Tuning a minibinder against pyrroline-5-carboxylate reductase

The target is pyrroline-5-carboxylate reductase from Bacillota, an enzyme of proline biosynthesis.

Target sequence: MGGINLELLNNLKVGIIGCGHLGQAMAGSLVNQGLEKENLLISYKGNPLTYQKLEVQGLASCLTTNQRLFQESGIVLITVRPQDILELKETVVSSKVLIVSCMAGVPIELLNRILSMDVYRMMCSGPDTIVSGKGIAAIYPEHEHLKLLVRSINLTHIKVMSENDLDIFTAGVCMPAALLKSENSAERKMAVERIGMEYPLISELYAWALKALPHFHSSLDKKKYIERMITKGGVTDAIINSLANGVPFDVALKKGIARTKEISIEIQQSIISRVRG

Its binding site combines short helices with the loops beside them, and is approached by a 70-residue minibinder.

Starting design: RRRRLTDDDAEALAAFFQIMTDSAQSGDFNEPAFEAFASWFTSNFDDLDDYDDDEKDMVRIARRLIRRFA

Predicted complex (target, then binder):
Amino acid sequence: MGGINLELLNNLKVGIIGCGHLGQAMAGSLVNQGLEKENLLISYKGNPLTYQKLEVQGLASCLTTNQRLFQESGIVLITVRPQDILELKETVVSSKVLIVSCMAGVPIELLNRILSMDVYRMMCSGPDTIVSGKGIAAIYPEHEHLKLLVRSINLTHIKVMSENDLDIFTAGVCMPAALLKSENSAERKMAVERIGMEYPLISELYAWALKALPHFHSSLDKKKYIERMITKGGVTDAIINSLANGVPFDVALKKGIARTKEISIEIQQSIISRVRG
Amino acid sequence: RRRRLTDDDAEALAAFFQIMTDSAQSGDFNEPAFEAFASWFTSNFDDLDDYDDDEKDMVRIARRLIRRFA
């Protein structure tokens, strides 16, 4: 087939709130796949450096306000930082819109309470993988229009069976960096088989991670790749530090999953304290 | 409390002035973007008295430009 049928998305219109690296990658990919710019709506927090990046990408004409974005879009992707979610509380107005959170660690129950709407969640691999065409995404709950959206962003859909699987997915997309820090491929493969008995999703993400690794021309390029993947105190950091201490690959991945849950608790507590405060 | 412009803030202000220059030359003003600039400016530069004289002039000029589109 010559391409994805974008007629539905052009009719619904797609809104993206937040325009960091992920939001820009999604917006750019949608347009590259054939979404008309008049049917893509973007809002951001006003940083002129972000505006320049959108202008270079030909996306500045898509800029609008949060209010208009919610009024006109049939699908809205929330890509703001979790601490910024309360700014959207008063702008959500329509039960006809599909609201999709891309925020790691903020569960559906909390989002439904904050926004007074039914919210879907989407997690995806890093923005660089969207640009390279090797990206994956998981959605919960499933929805046919959201599966079309994932394909229209040029992401491969990974089926998950529960919201808890999104935490496993979040740790699993850190695997490309972890692969580069694991020297013994035979032991790693056996470790992945062990953890795959408990978490079948990890087996699928391991196969993806092997294919997602770019070809490196130098050890400097490899080092830069790893540095881009690591956030201090984050999930990739936890996995990499465990591997550096000689922990087996499956145990390191389990520490990554645990770190995902710890971060989620911290985020939820921070949001709840702001609501009460 | 802000004592000096950070490198990031200075870079963002320089980008703002470039955007204003380009918009004036083309005659095309992106109204939703300029509304968002006002919000960004208020969030990041809400007390002029915290800046050096040279930095104060830059921030004051940016404030004046943003107010024209408010």

The site spans target residues Y44 to R68, including a loop at Y44 to N47 and a helix bearing P48, L49, Y51 and Q52. All structures and binding effects here come from computation, not experiment. Every change is in the binder, and each candidate is compared with the baseline, the best design so far.

1. Binder A33 and A36, in helix 2, both meet target Y44, the first by a backbone hydrogen bond and the second by packing. A33 also rests on target Y51. Should we worry that A33N/A36L might wreck binding? Yes, binding is predicted to worsen. The new residues keep the same partners, but contacts with target L49, Q52 and Y51 are lost elsewhere. The extra bulk may nudge the binder out of place.

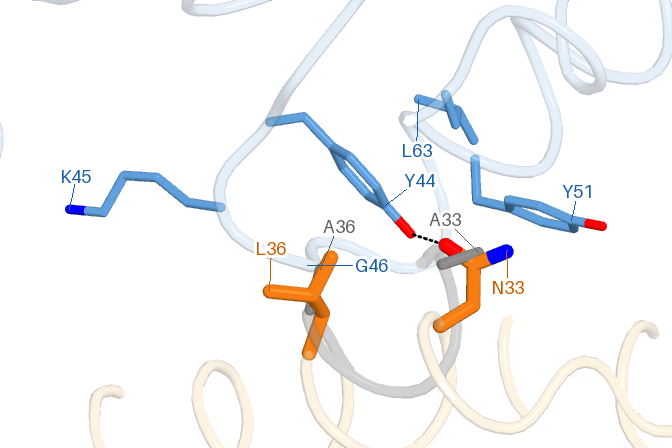
A33N/A36L beside target Y44, K45, G46, Y51 and L63, with old side chains gray, new ones orange and target residues blue. Each close-up shows one of several predicted models, with close polar atoms joined by dashes; some don't hold up in repeat predictions, and the text doesn't count them.

2. In helix 1, binder E11 lies against target L49, and I19 against target P48, Y51 and Q52. Does E11Q/I19T make a better binder? No, the prediction is a worse one. Q11 still meets L49, but T19 reaches only Y51. The smaller, more polar threonine probably covers this patch less well, though E11Q may contribute.

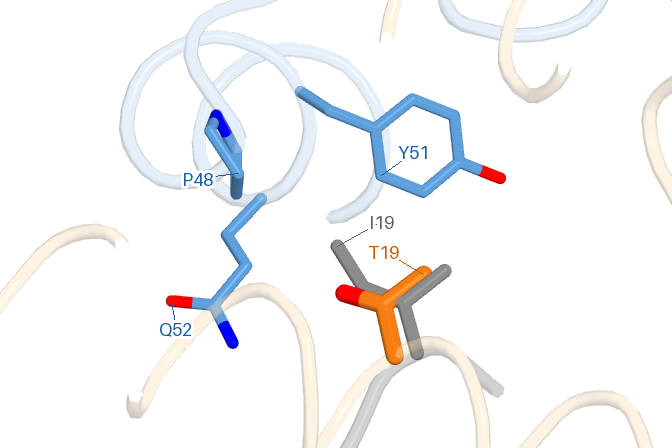
I19T with target P48, Y51 and Q52.

3. Binder A36 touches target Y44, while neighboring F37 covers target G46, P48 and Y51. What is the binding outcome of A36K/F37W? A large predicted reduction. No reliable pose emerges, so contacts cannot explain it. Crowding by two larger side chains is one possibility.

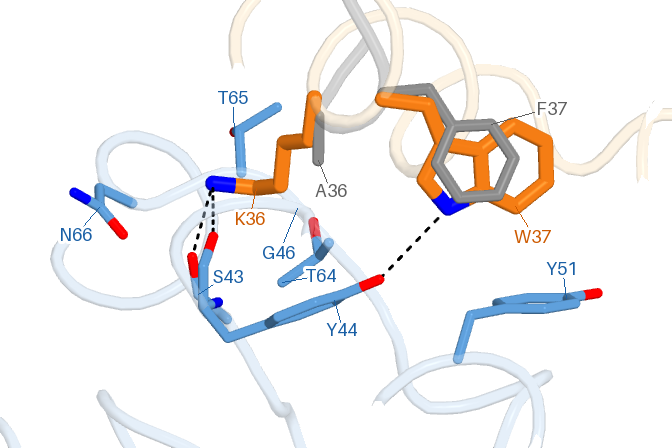
A36K/F37W among target S43, Y44, G46, Y51, T64, T65 and N66.

4. Again, binder A36 sits on target Y44 and F37 on target G46, P48 and Y51. Is the A36M/F37I variant predicted to bind more strongly? No, it appears comparable, and the baseline stays. M36 spreads over target S43, Y44 and L63, and binder W40 picks up target K45. However, I37 only grazes the surface, and A33 loses its hydrogen bond. Gains and losses may cancel.

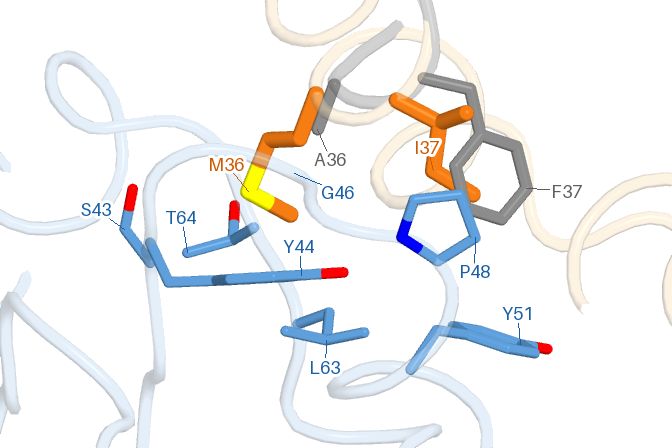
A36M/F37I with target S43, Y44, G46, P48, Y51, L63 and T64.

5. Binder E35, in helix 2, just brushes target T65, while F37 spans target G46, P48 and Y51. Is there cause to fear E35H/F37S? Yes, predicted binding is far worse. H35 finds no lasting partner, and S37 retains only P48. Serine cannot replace the ring's broad nonpolar surface, a likely cost, although the loss of the glutamate could matter too.

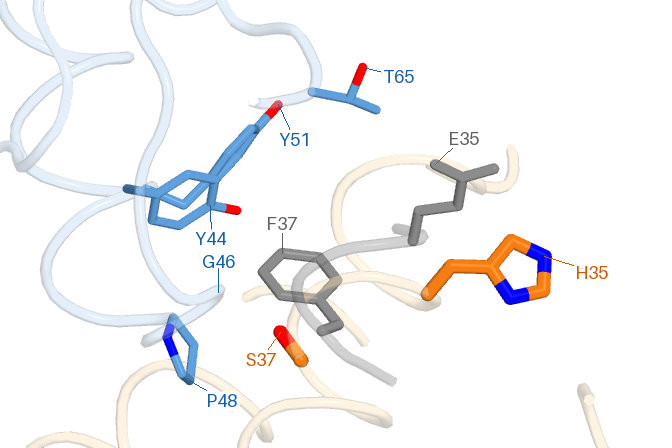
E35H/F37S near target Y44, G46, P48, Y51 and T65.

6. Binder A36 rests on target Y44, whereas binder L65, in helix 3, has no stable target contact. Does A36Q/L65M improve the binder? Yes, it is predicted to, and this becomes the baseline. Q36 packs against target Y44 and T65, while M65 stays out of the interface. Binder A33 takes over target L63 from P32, and binder F34 gains target Y51. Glutamine's reach and polar tip plausibly suit this partly polar loop surface, but its effect is not separated from that of L65M.

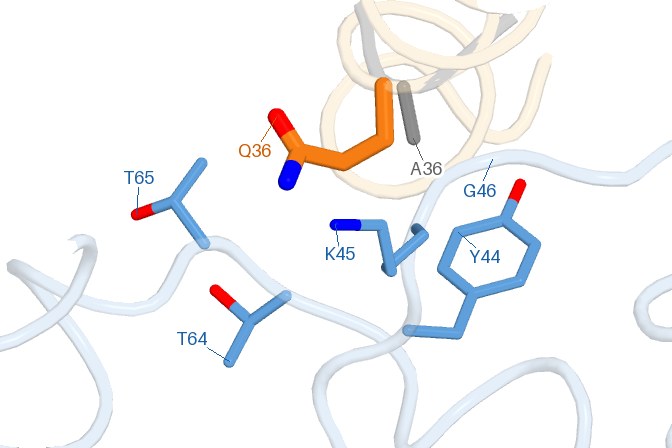
A36Q beside target Y44, K45, G46, T64 and T65.

7. In helix 1, binder F16 touches target P48, and I19 touches target P48, Y51 and Q52. What does F16H/I19D do to binding? It brings a predicted reduction. The binder adopts a different pose, with neither new residue holding the target. Proline and tyrosine rings offer nonpolar faces that probably suit histidine and charged aspartate poorly.

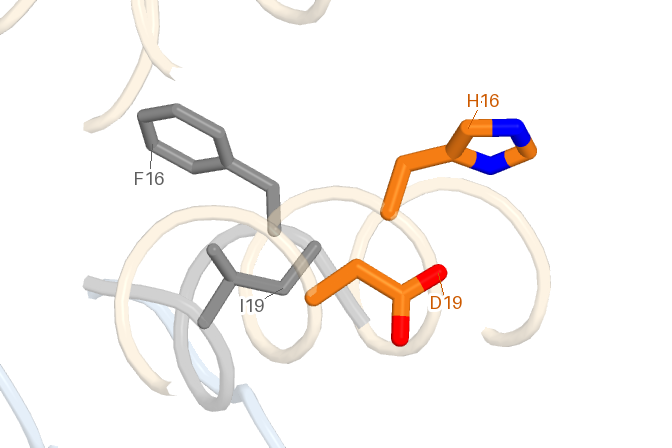
F16H/I19D, with the old binder laid onto the new pose and no target residue near enough to draw.

8. Binder A12, in helix 1, packs against target L49, and E35 skims target T65. Is the A12G/E35D variant expected to bind more strongly? No, it appears to bind far more weakly. G12 hardly reaches the target, D35 has no persistent contact, and binder N30 loses its hydrogen bond to target A60. Both changes shorten a side chain and are less favorable in helices, so either could loosen the fit.

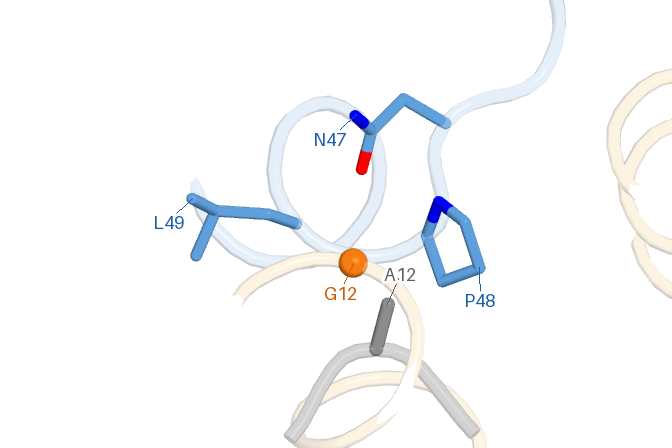
A12G with target N47, P48 and L49.

9. Binder E11 leans on target L49, and F34, in helix 2, on target Y51. Should E11V/F34W worry us? Yes, binding is predicted to worsen greatly. V11 keeps L49, but W34 leaves Y51. Binder Q36 gains a hydrogen bond to the backbone of target T64, while A33 loses target Y44 and L63. This suggests that helix 2 shifts, though either change could be responsible.

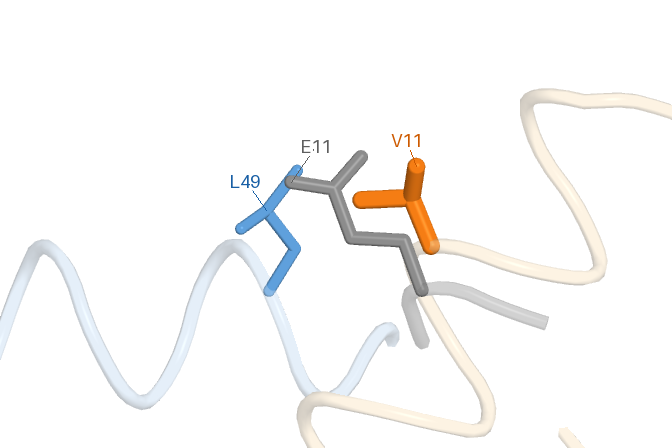
E11V next to target L49.

10. In helix 1, binder Q18 grazes target Q52, while I19 sits against target P48, Y51 and Q52. Does Q18N/I19L make a better binder? No, a far worse one is predicted. There is no dependable pose from which to read a cause. Isoleucine's particular shape may matter, or asparagine may weaken the helix.

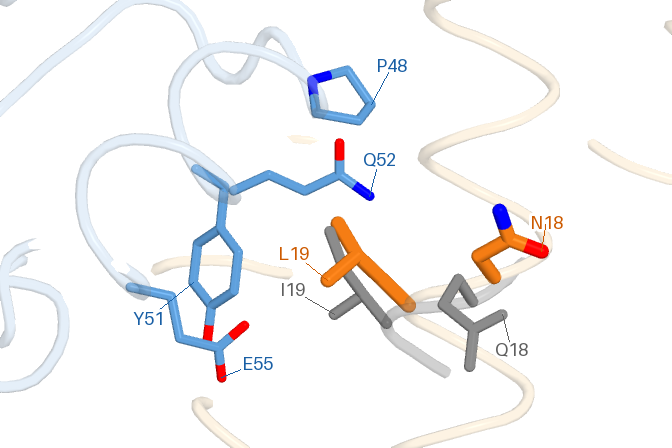
Q18N/I19L near target P48, Y51, Q52 and E55.

11. Binder F34 contacts target Y51, and E35 lightly touches target T65. What is the binding outcome of F34M/E35T? A steep predicted drop. Neither new residue stays on the target, and Q36 again bonds to target T64 as A33 loses Y44 and L63. Since neither tryptophan nor methionine keeps the Y51 contact, phenylalanine may fit best here, but each comes with a second change.

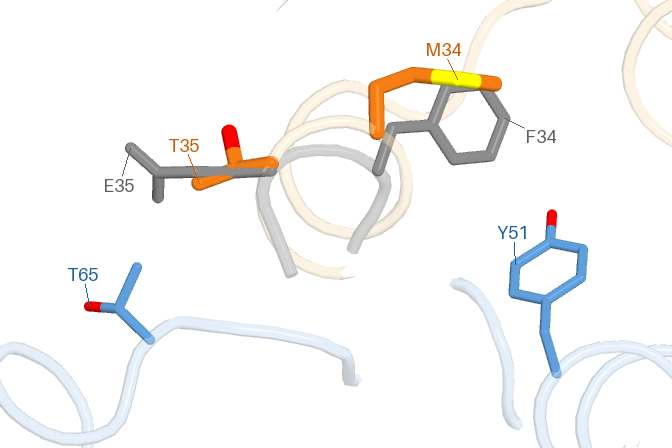
F34M/E35T with target Y51 and T65.

12. Binder A15, in helix 1, nestles among target P48, L49 and Q52, while the binder's own L48 lies in a loop without lasting target contact. Is the A15V/L48P variant predicted to bind more strongly? Yes, it appears to, and it becomes the baseline. V15 keeps the same partners, although binder I19 lets go of Q52. Valine may fill this largely nonpolar spot more fully. The new proline remains off the target but could stiffen its loop, so the credit cannot be assigned.

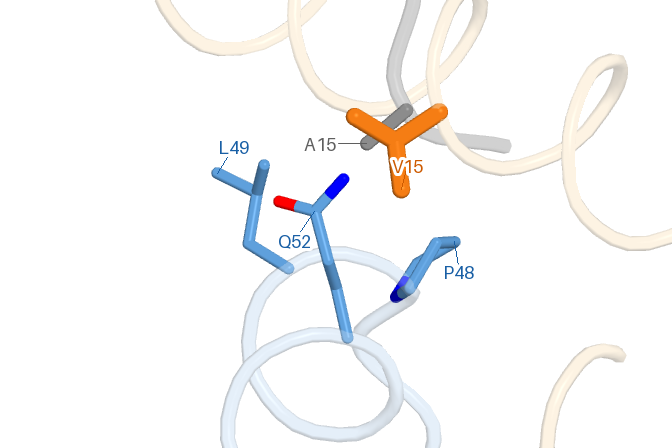
A15V among target P48, L49 and Q52.

13. Binder E11 packs against target L49, and binder E55, in helix 3, makes no consistent target contact. Might E11A/E55D wreck binding? Yes, a large loss is predicted. A11 scarcely reaches L49, D55 stays off the target, and binder A33 again loses target Y44 and L63. Lost packing is only a partial explanation at best, because the Q11 and V11 candidates keep L49 and also fare worse. Glutamate's charge, or the accompanying changes, may matter.

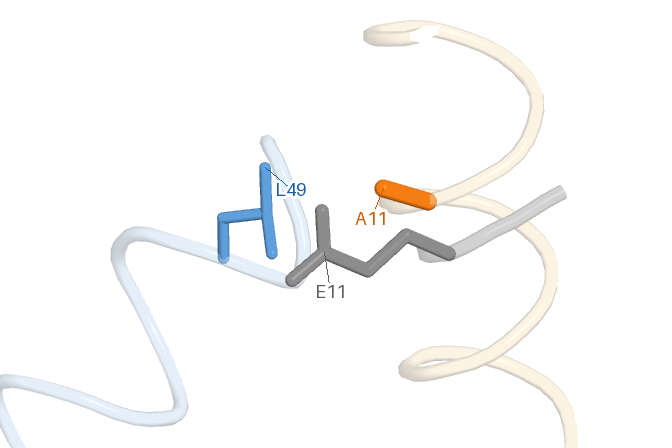
E11A beside target L49.

14. In helix 2, binder E31 has no regular target partner, while A33 bonds through its backbone to target Y44 and packs against Y51 and L63. Does E31K/A33V give a better binder? No, a worse one by prediction. K31 stays off the target, V33 keeps only Y51, and binder N30 loses target Y51 and A60. As with asparagine, a larger residue at 33 may not fit, though the charge reversal could contribute.

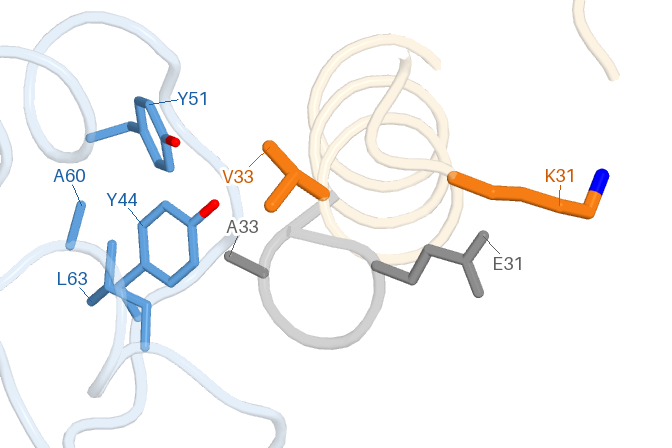
E31K/A33V with target Y44, Y51, A60 and L63.

The best design is candidate 12, which carries A15V/A36Q/L48P/L65M and is predicted to bind better than the start, with a confidently modelled interface.

Final design: RRRRLTDDDAEALAVFFQIMTDSAQSGDFNEPAFEQFASWFTSNFDDPDDYDDDEKDMVRIARRMIRRFA

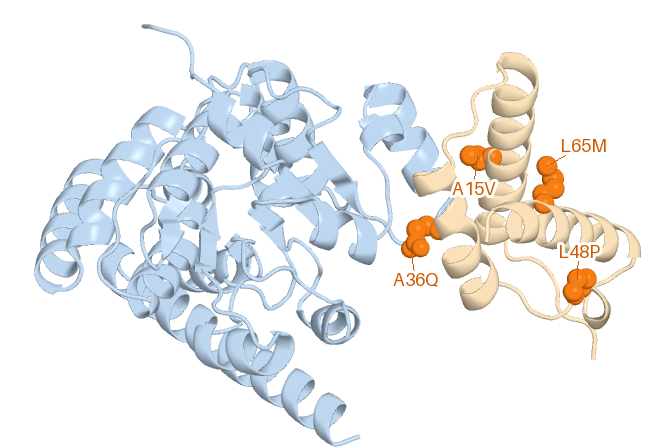
The final complex, with the target pale blue, the binder pale orange and side chains that differ from the start as orange spheres.

The predictions favor nonpolar cover for target P48, L49 and Y51. Binder A12, V15, F16 and I19 supply it from helix 1, with E11 also resting on L49. From helix 2, F34 meets Y51, while F37 and W40 lie over G46 and P48.

Around that patch, they favor a small residue at binder position 33, whose backbone bonds to target Y44, and polar side chains that reach a partner. In the final model, binder N30 bonds to the backbone of target A60, Q36 bonds to that of Y44, and E35 forms a salt bridge with target R68.

Since all changes come in pairs, the cautions are tentative. The predictions argue against enlarging A33, making positions 16, 19 or 37 polar, and replacing E11, F34 or E35, and even a swap as mild as I19L cannot be assumed safe.